Point mutations in a nanobody against a response regulator receiver domain

The target was a response regulator receiver domain-containing protein from Alphaproteobacteria.

Target sequence: MTDQPLITIVDDDAGIRSSLDGLVRSLGYRVALFDSAEGFLESQAASECDCVVSDVQMPGGMTGIELISALKATGRTVPIILISAFTGQDARAEAQKAGAYCALRKPFDGEDLVTCIERALTD

Starting nanobody sequence: QLQLVESGGGLVQAGGSMRLSCAASRNIITYVMGWHRQAPGKQRELVAKIGRDFTIYADSVKGRFTISRDNTKNTVYLQMNSLKVEDTAVYYCAAHDVDTGESYWGQGTQVTVSS

Structure prediction before any mutation:
Amino acid sequence: MTDQPLITIVDDDAGIRSSLDGLVRSLGYRVALFDSAEGFLESQAASECDCVVSDVQMPGGMTGIELISALKATGRTVPIILISAFTGQDARAEAQKAGAYCALRKPFDGEDLVTCIERALTD
Amino acid sequence: QLQLVESGGGLVQAGGSMRLSCAASRNIITYVMGWHRQAPGKQRELVAKIGRDFTIYADSVKGRFTISRDNTKNTVYLQMNSLKVEDTAVYYCAAHDVDTGESYWGQGTQVTVSS
Repeated sequence: MTDQPLITIVDDDAGIRSSLDGLVRSLGYRVALFDSAEGFLESQAASECDCVVSDVQMPGGMTGIELISALKATGRTVPIILISAFTGQDARAEAQKAGAYCALRKPFDGEDLVTCIERALTD
Repeated sequence: QLQLVESGGGLVQAGGSMRLSCAASRNIITYVMGWHRQAPGKQRELVAKIGRDFTIYADSVKGRFTISRDNTKNTVYLQMNSLKVEDTAVYYCAAHDVDTGESYWGQGTQVTVSS
């Protein structure tokens, strides 16, 4: 029986990172925070985490969609949840086509993120 | 609809042990199950959580409490050892359906730890 799952949060917005950190820790999980996909990929969390929550748009760097491809290239099958301000009707479909386990449009209810995370940890 | 029924609460002396049970009305293998507690005047707090491949414990109960489940009986247990007066609370069984997002709660069972 594995102990406390590790959830990685990747988002360049410090306020969002802080809010998600509080929410996810309140569910009993460990959290690792990164302000970029590149920082995450270079870290121990990239090999250890059980689930990734990533923003799509991160100015000056790799997008959350590119992060999915980068993790697949390493042979990892870790579930990735994308969060996005996408306004198009196809935003969720595009995220799923790219390989996201779940996609959430900002603003989203915390309960929707909780359900995505716990489904990812249960599958 | 998932129904949860707790049992096993009561009065116990500090340092004692008690086991809570939560019987579910159907198969629980695909749910994230947990125990929460609420002491008078306080917010409900997570005590322990069990998923398919993991368990989680609040820092205040680590090493003293053990969550487990028996999927053949659709039952979740909380074994509570080395009980402290601070553990006095109503204990609630909770289930989270990860497919629908629905949460289900039992009625609660009182645990009272006397010094």

All structures and binding changes described here were predicted by computation, and none was measured.

1. H96->T altered a CDR3 histidine of the binder that lay against target helix residues V114, T115 and E118 and hydrogen-bonded to T115 and E118. Predicted affinity decreased sharply. The variant could not be placed reliably on the target, perhaps because threonine was too short to span these partners.

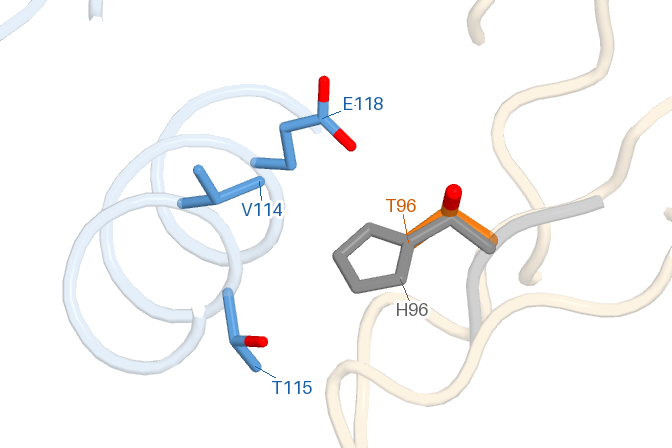
H96->T overlaid on the parent pose near target V114, T115 and E118, with the old side chain gray, the new one orange and target residues blue. In every panel, a dashed line is a polar contact in that particular model; the description keeps to bonds found in a majority of the models.

2. V32->A trimmed a CDR1 valine that rested on target E118. The variant ranked far worse than the parent sequence, and its binding mode was uncertain. Losing the valine's methyl groups probably left a gap beside the glutamate.

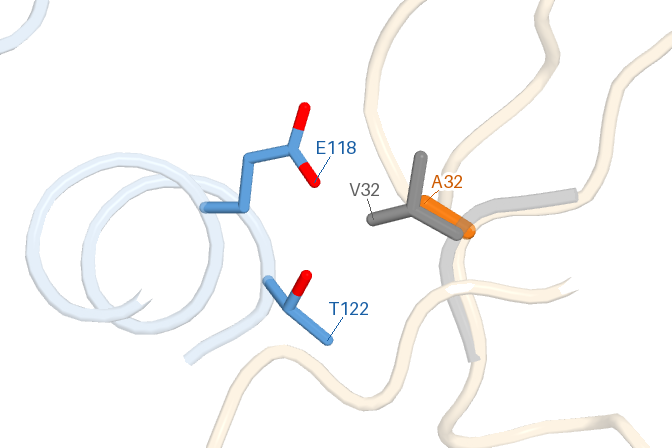
V32->A overlaid on the parent pose, with target E118 and T122.

3. D53->Y replaced a CDR2 aspartate whose backbone hydrogen-bonded to target T2. The mutation was predicted to impair binding severely. No dependable complex emerged; although tyrosine offered the same backbone groups, its bulky ring may have fitted poorly near the target's chain ends.

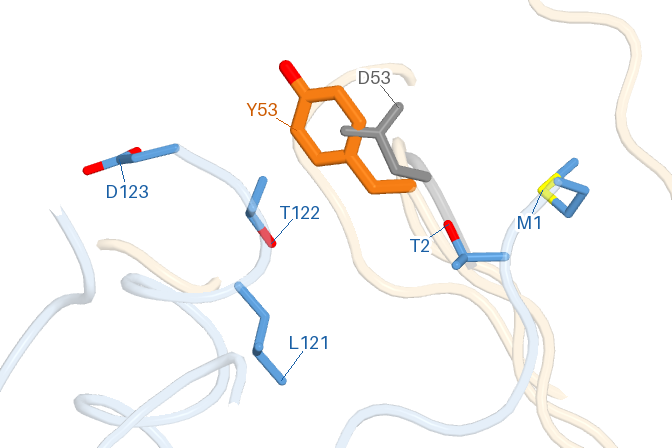
D53->Y overlaid on the parent pose, with target M1, T2, T122 and D123.

4. T55->I changed a CDR2 threonine that contacted target M1 and paired its backbone with that of target T2. A large decrease in predicted affinity followed. The new contacts were uncertain, but exchanging a hydroxyl for a larger nonpolar group may have disturbed the backbone pairing.

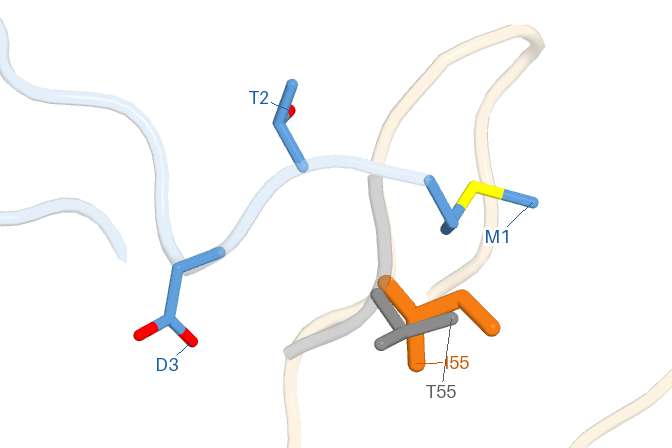
T55->I beside target M1, T2 and D3.

5. D99->Y put an aromatic ring in place of a CDR3 aspartate that only grazed target R119. This variant ranked far below the parent sequence and lacked a reliable pose. So light a contact explained little, though a negative charge near the arginine may have been useful.

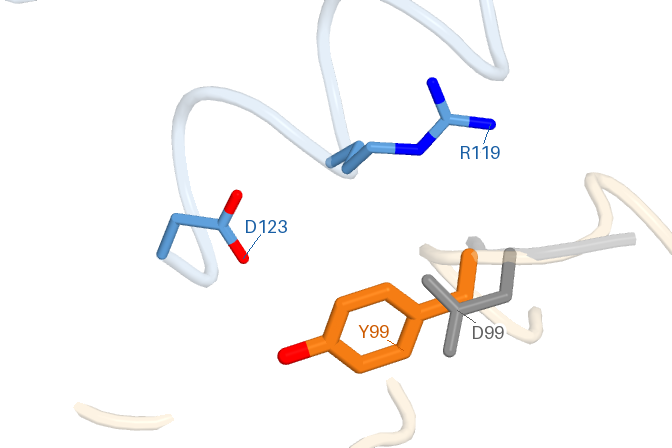
D99->Y overlaid on the parent pose, with target R119 and D123.

6. R52->L removed a CDR2 arginine that lay along target T122 and hydrogen-bonded to its backbone. Predicted affinity fell steeply, and the complex could not be modelled with confidence. A leucine side chain cannot donate a hydrogen bond, so it probably lost this hold on the end of the target helix.

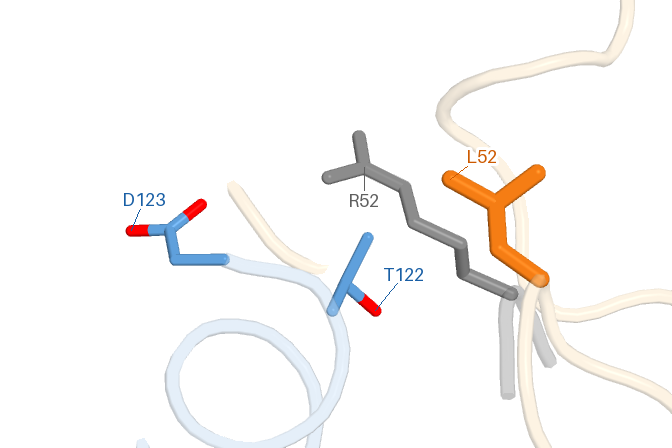
R52->L overlaid on the parent pose, with target T122 and D123.

7. G101->Y added a large side chain to a CDR3 glycine in marginal contact with target T115. Binding was predicted to be greatly impaired. No trustworthy pose was found; the loop may have needed glycine's small size or backbone freedom.

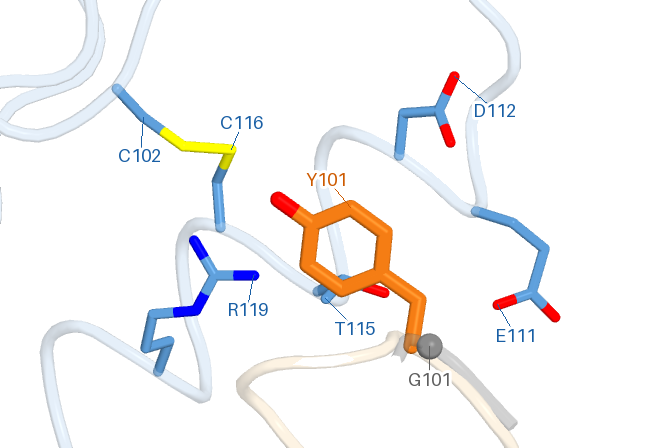
G101->Y overlaid on the parent pose, with target E111, D112, T115 and R119.

8. F54->D substituted aspartate for a CDR2 phenylalanine nestled among target P5, Y29 and L121. The variant ranked worse, so the starting design remained the parent sequence. Its placement was uncertain, but a small charged group would be expected to suit this hydrophobic patch poorly.

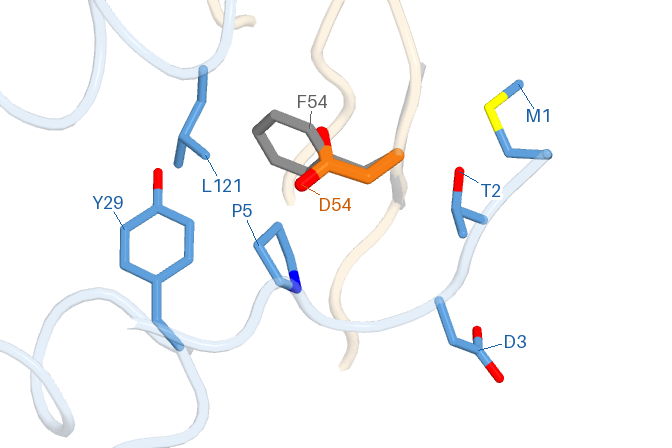
F54->D overlaid on the parent pose, with target P5, Y29 and L121.

9. T30->N exchanged a CDR1 threonine that just brushed target T122. Predicted affinity increased greatly, and the variant became the parent sequence. N30 itself made no lasting target contact, but binder F54 now also touched target T2, and binder T55 gained a backbone hydrogen bond with target Q4. The benefit therefore seemed indirect, possibly arising from better seating of CDR2 along the target's N-terminal segment.

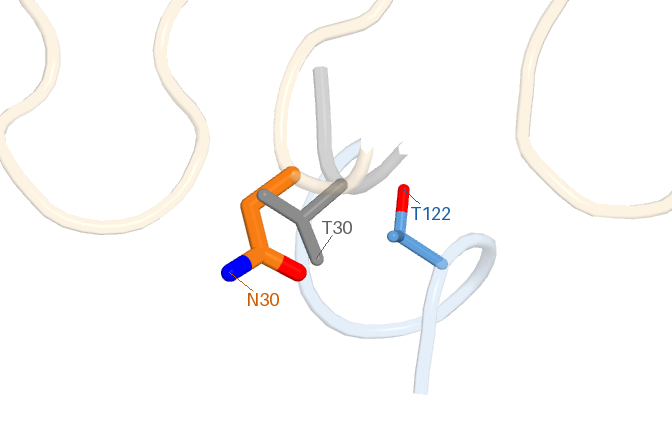
T30->N beside target T122.

10. D53->K reversed the charge of the CDR2 residue whose backbone paired with target T2. The variant ranked better and was carried forward as the parent sequence, with N30 retained. K53 kept the pairing and added a hydrogen bond to the backbone of target D123. Binder I56 also gained contact with target Q4, as did binder Y57 through a backbone hydrogen bond. A long, positive side chain plausibly suited the target's acidic C-terminal end better than aspartate did.

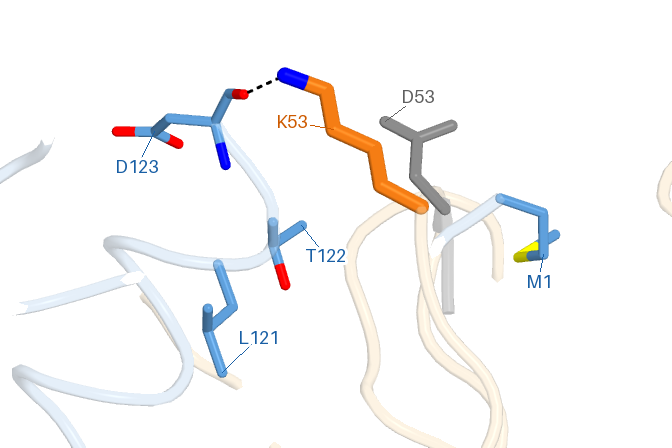
D53->K beside target M1, L121, T122 and D123.

11. K53->Y replaced the newly installed lysine, which linked target T2 and D123. The mutation was predicted to impair binding heavily and gave no reliable structure. Tyrosine had now fared badly in both backgrounds, suggesting a problem with the ring beyond the loss of lysine.

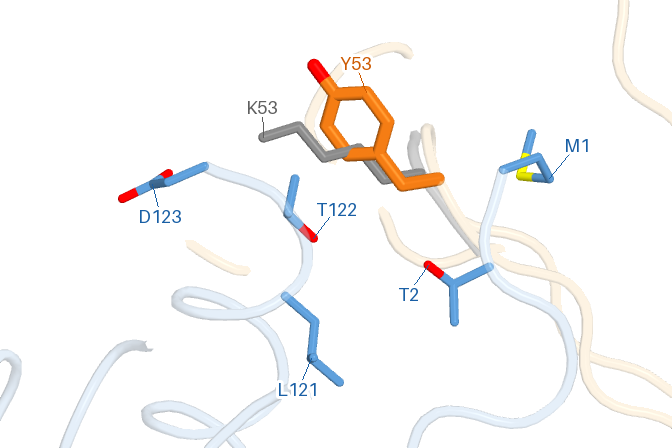
K53->Y overlaid on the parent pose, with target T2, T122 and D123.

12. V32->A shortened the valine against target E118, this time in the binder carrying N30 and K53. Predicted affinity again decreased markedly. Alanine scarcely reached E118, and binder F54 lost contact with target Y29, which suggested that the valine also helped to position CDR2.

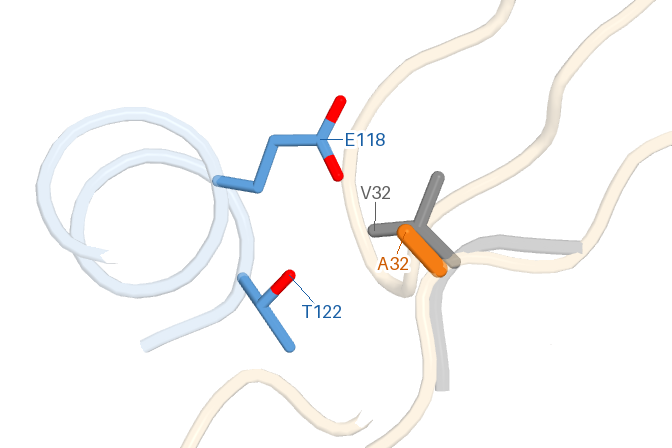
V32->A beside target E118 and T122.

13. V32->I enlarged the same binder residue beside target E118 by one carbon. It ranked far worse than the parent sequence. Isoleucine still contacted E118, but binder F54 lost its contact with target T2, and binder T55 lost its backbone bonds to target T2 and Q4. The extra bulk probably shifted the binder enough to unpair the backbones.

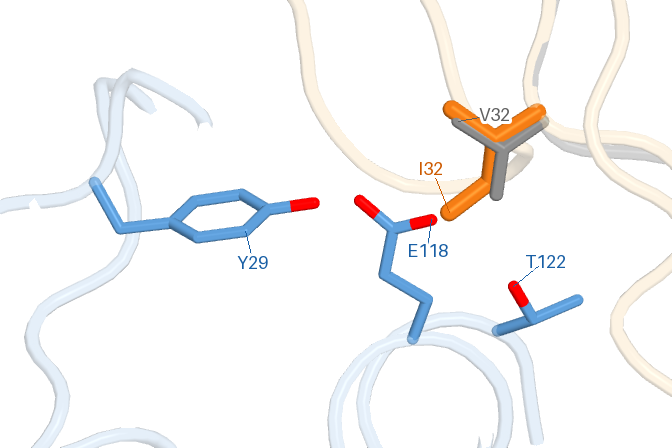
V32->I beside target Y29, E118 and T122.

14. K53->L placed a branched hydrocarbon where the binder's lysine had hydrogen-bonded with target T2 and D123. Predicted affinity dropped substantially, and the pose was unresolved. Like tyrosine, leucine was probably too bulky and hydrophobic for this polar site, and its side chain could not bond to D123.

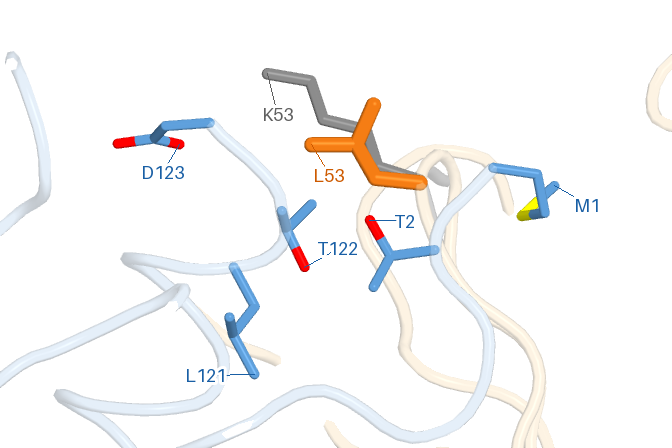
K53->L overlaid on the parent pose, with target T2, T122 and D123.

15. F54->H changed the binder ring that contacted target T2, P5, Y29 and L121. The variant ranked much worse, with histidine keeping only P5 and L121. Binder K49 gained packing and a hydrogen bond with target Y29, and binder K53 settled against target T122 but lost its backbone bond to target T2. Binder V32 and T55 also parted from target E118 and M1, respectively. A smaller, more polar ring apparently filled the hydrophobic patch less well, and the rearranged contacts did not compensate.

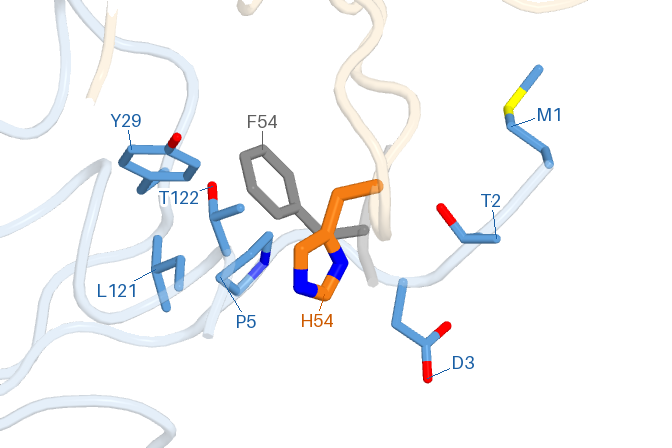
F54->H beside target T2, P5, Y29 and L121.

16. G101->V introduced a branched side chain at the CDR3 glycine that skimmed target E111 and T115. This was predicted to impair binding strongly, even though valine made fuller contact with both residues. As with tyrosine, crowding or strain in the loop may have outweighed any added packing.

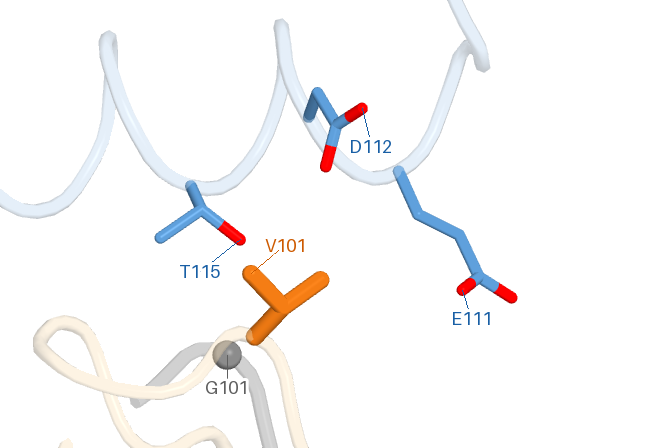
G101->V beside target E111, D112 and T115.

17. I56->V removed one carbon from a CDR2 isoleucine lying against target Q4, P5, G28 and Y29. Predicted affinity increased, and the mutation was kept. Valine retained Q4, G28 and Y29 but gave up P5. The contacts alone did not explain the gain, although the smaller residue may have relieved crowding.

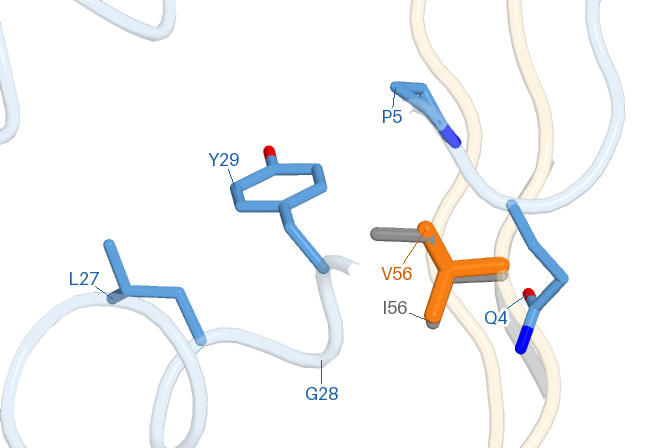
I56->V beside target Q4, P5, G28 and Y29.

The best design overall was T30->N + D53->K + I56->V. It ranked far better than the starting nanobody, and its interface was predicted with confidence.

Final sequence: QLQLVESGGGLVQAGGSMRLSCAASRNIINYVMGWHRQAPGKQRELVAKIGRKFTVYADSVKGRFTISRDNTKNTVYLQMNSLKVEDTAVYYCAAHDVDTGESYWGQGTQVTVSS

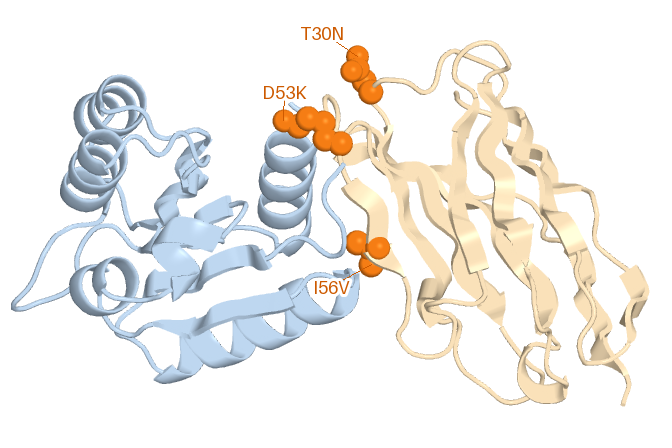
The whole final complex, with the target pale blue, the binder pale orange and the side chains that differ from the start as orange spheres.

The predictions favored a binder that held the target's N-terminal segment and C-terminal helix together, largely through CDR2. Backbone hydrogen bonds from binder K53, T55 and Y57 engaged target T2 and Q4, while framework K62 formed a salt bridge with target D3. Binder F54 supplied a nonpolar aromatic ring for target P5, Y29 and L121. Beside it, threonine was preferred to isoleucine at position 55, and valine to isoleucine at 56.

Along the helix and the acidic end beyond it, the favored design used positive or hydrogen-bonding side chains: binder K49 and H96 at target E118, binder R52 at target T122, and binder K53 at target D123. Binder V32 and V98 added packing around target E118, with valine preferred at 32 over both a smaller and a larger residue. Asparagine was favored at binder position 30 despite making no steady contact. The roles of binder K49, Y57, K62 and V98 rested on modelled contacts alone, since none was mutated.

The predictions argued against bulky hydrophobic residues at binder position 53, polar residues at 54, and the loss of R52, H96, D99 or G101. Added bulk was not rewarded merely for touching more of the target, whereas every favored mutation preserved or extended the backbone pairing of CDR2.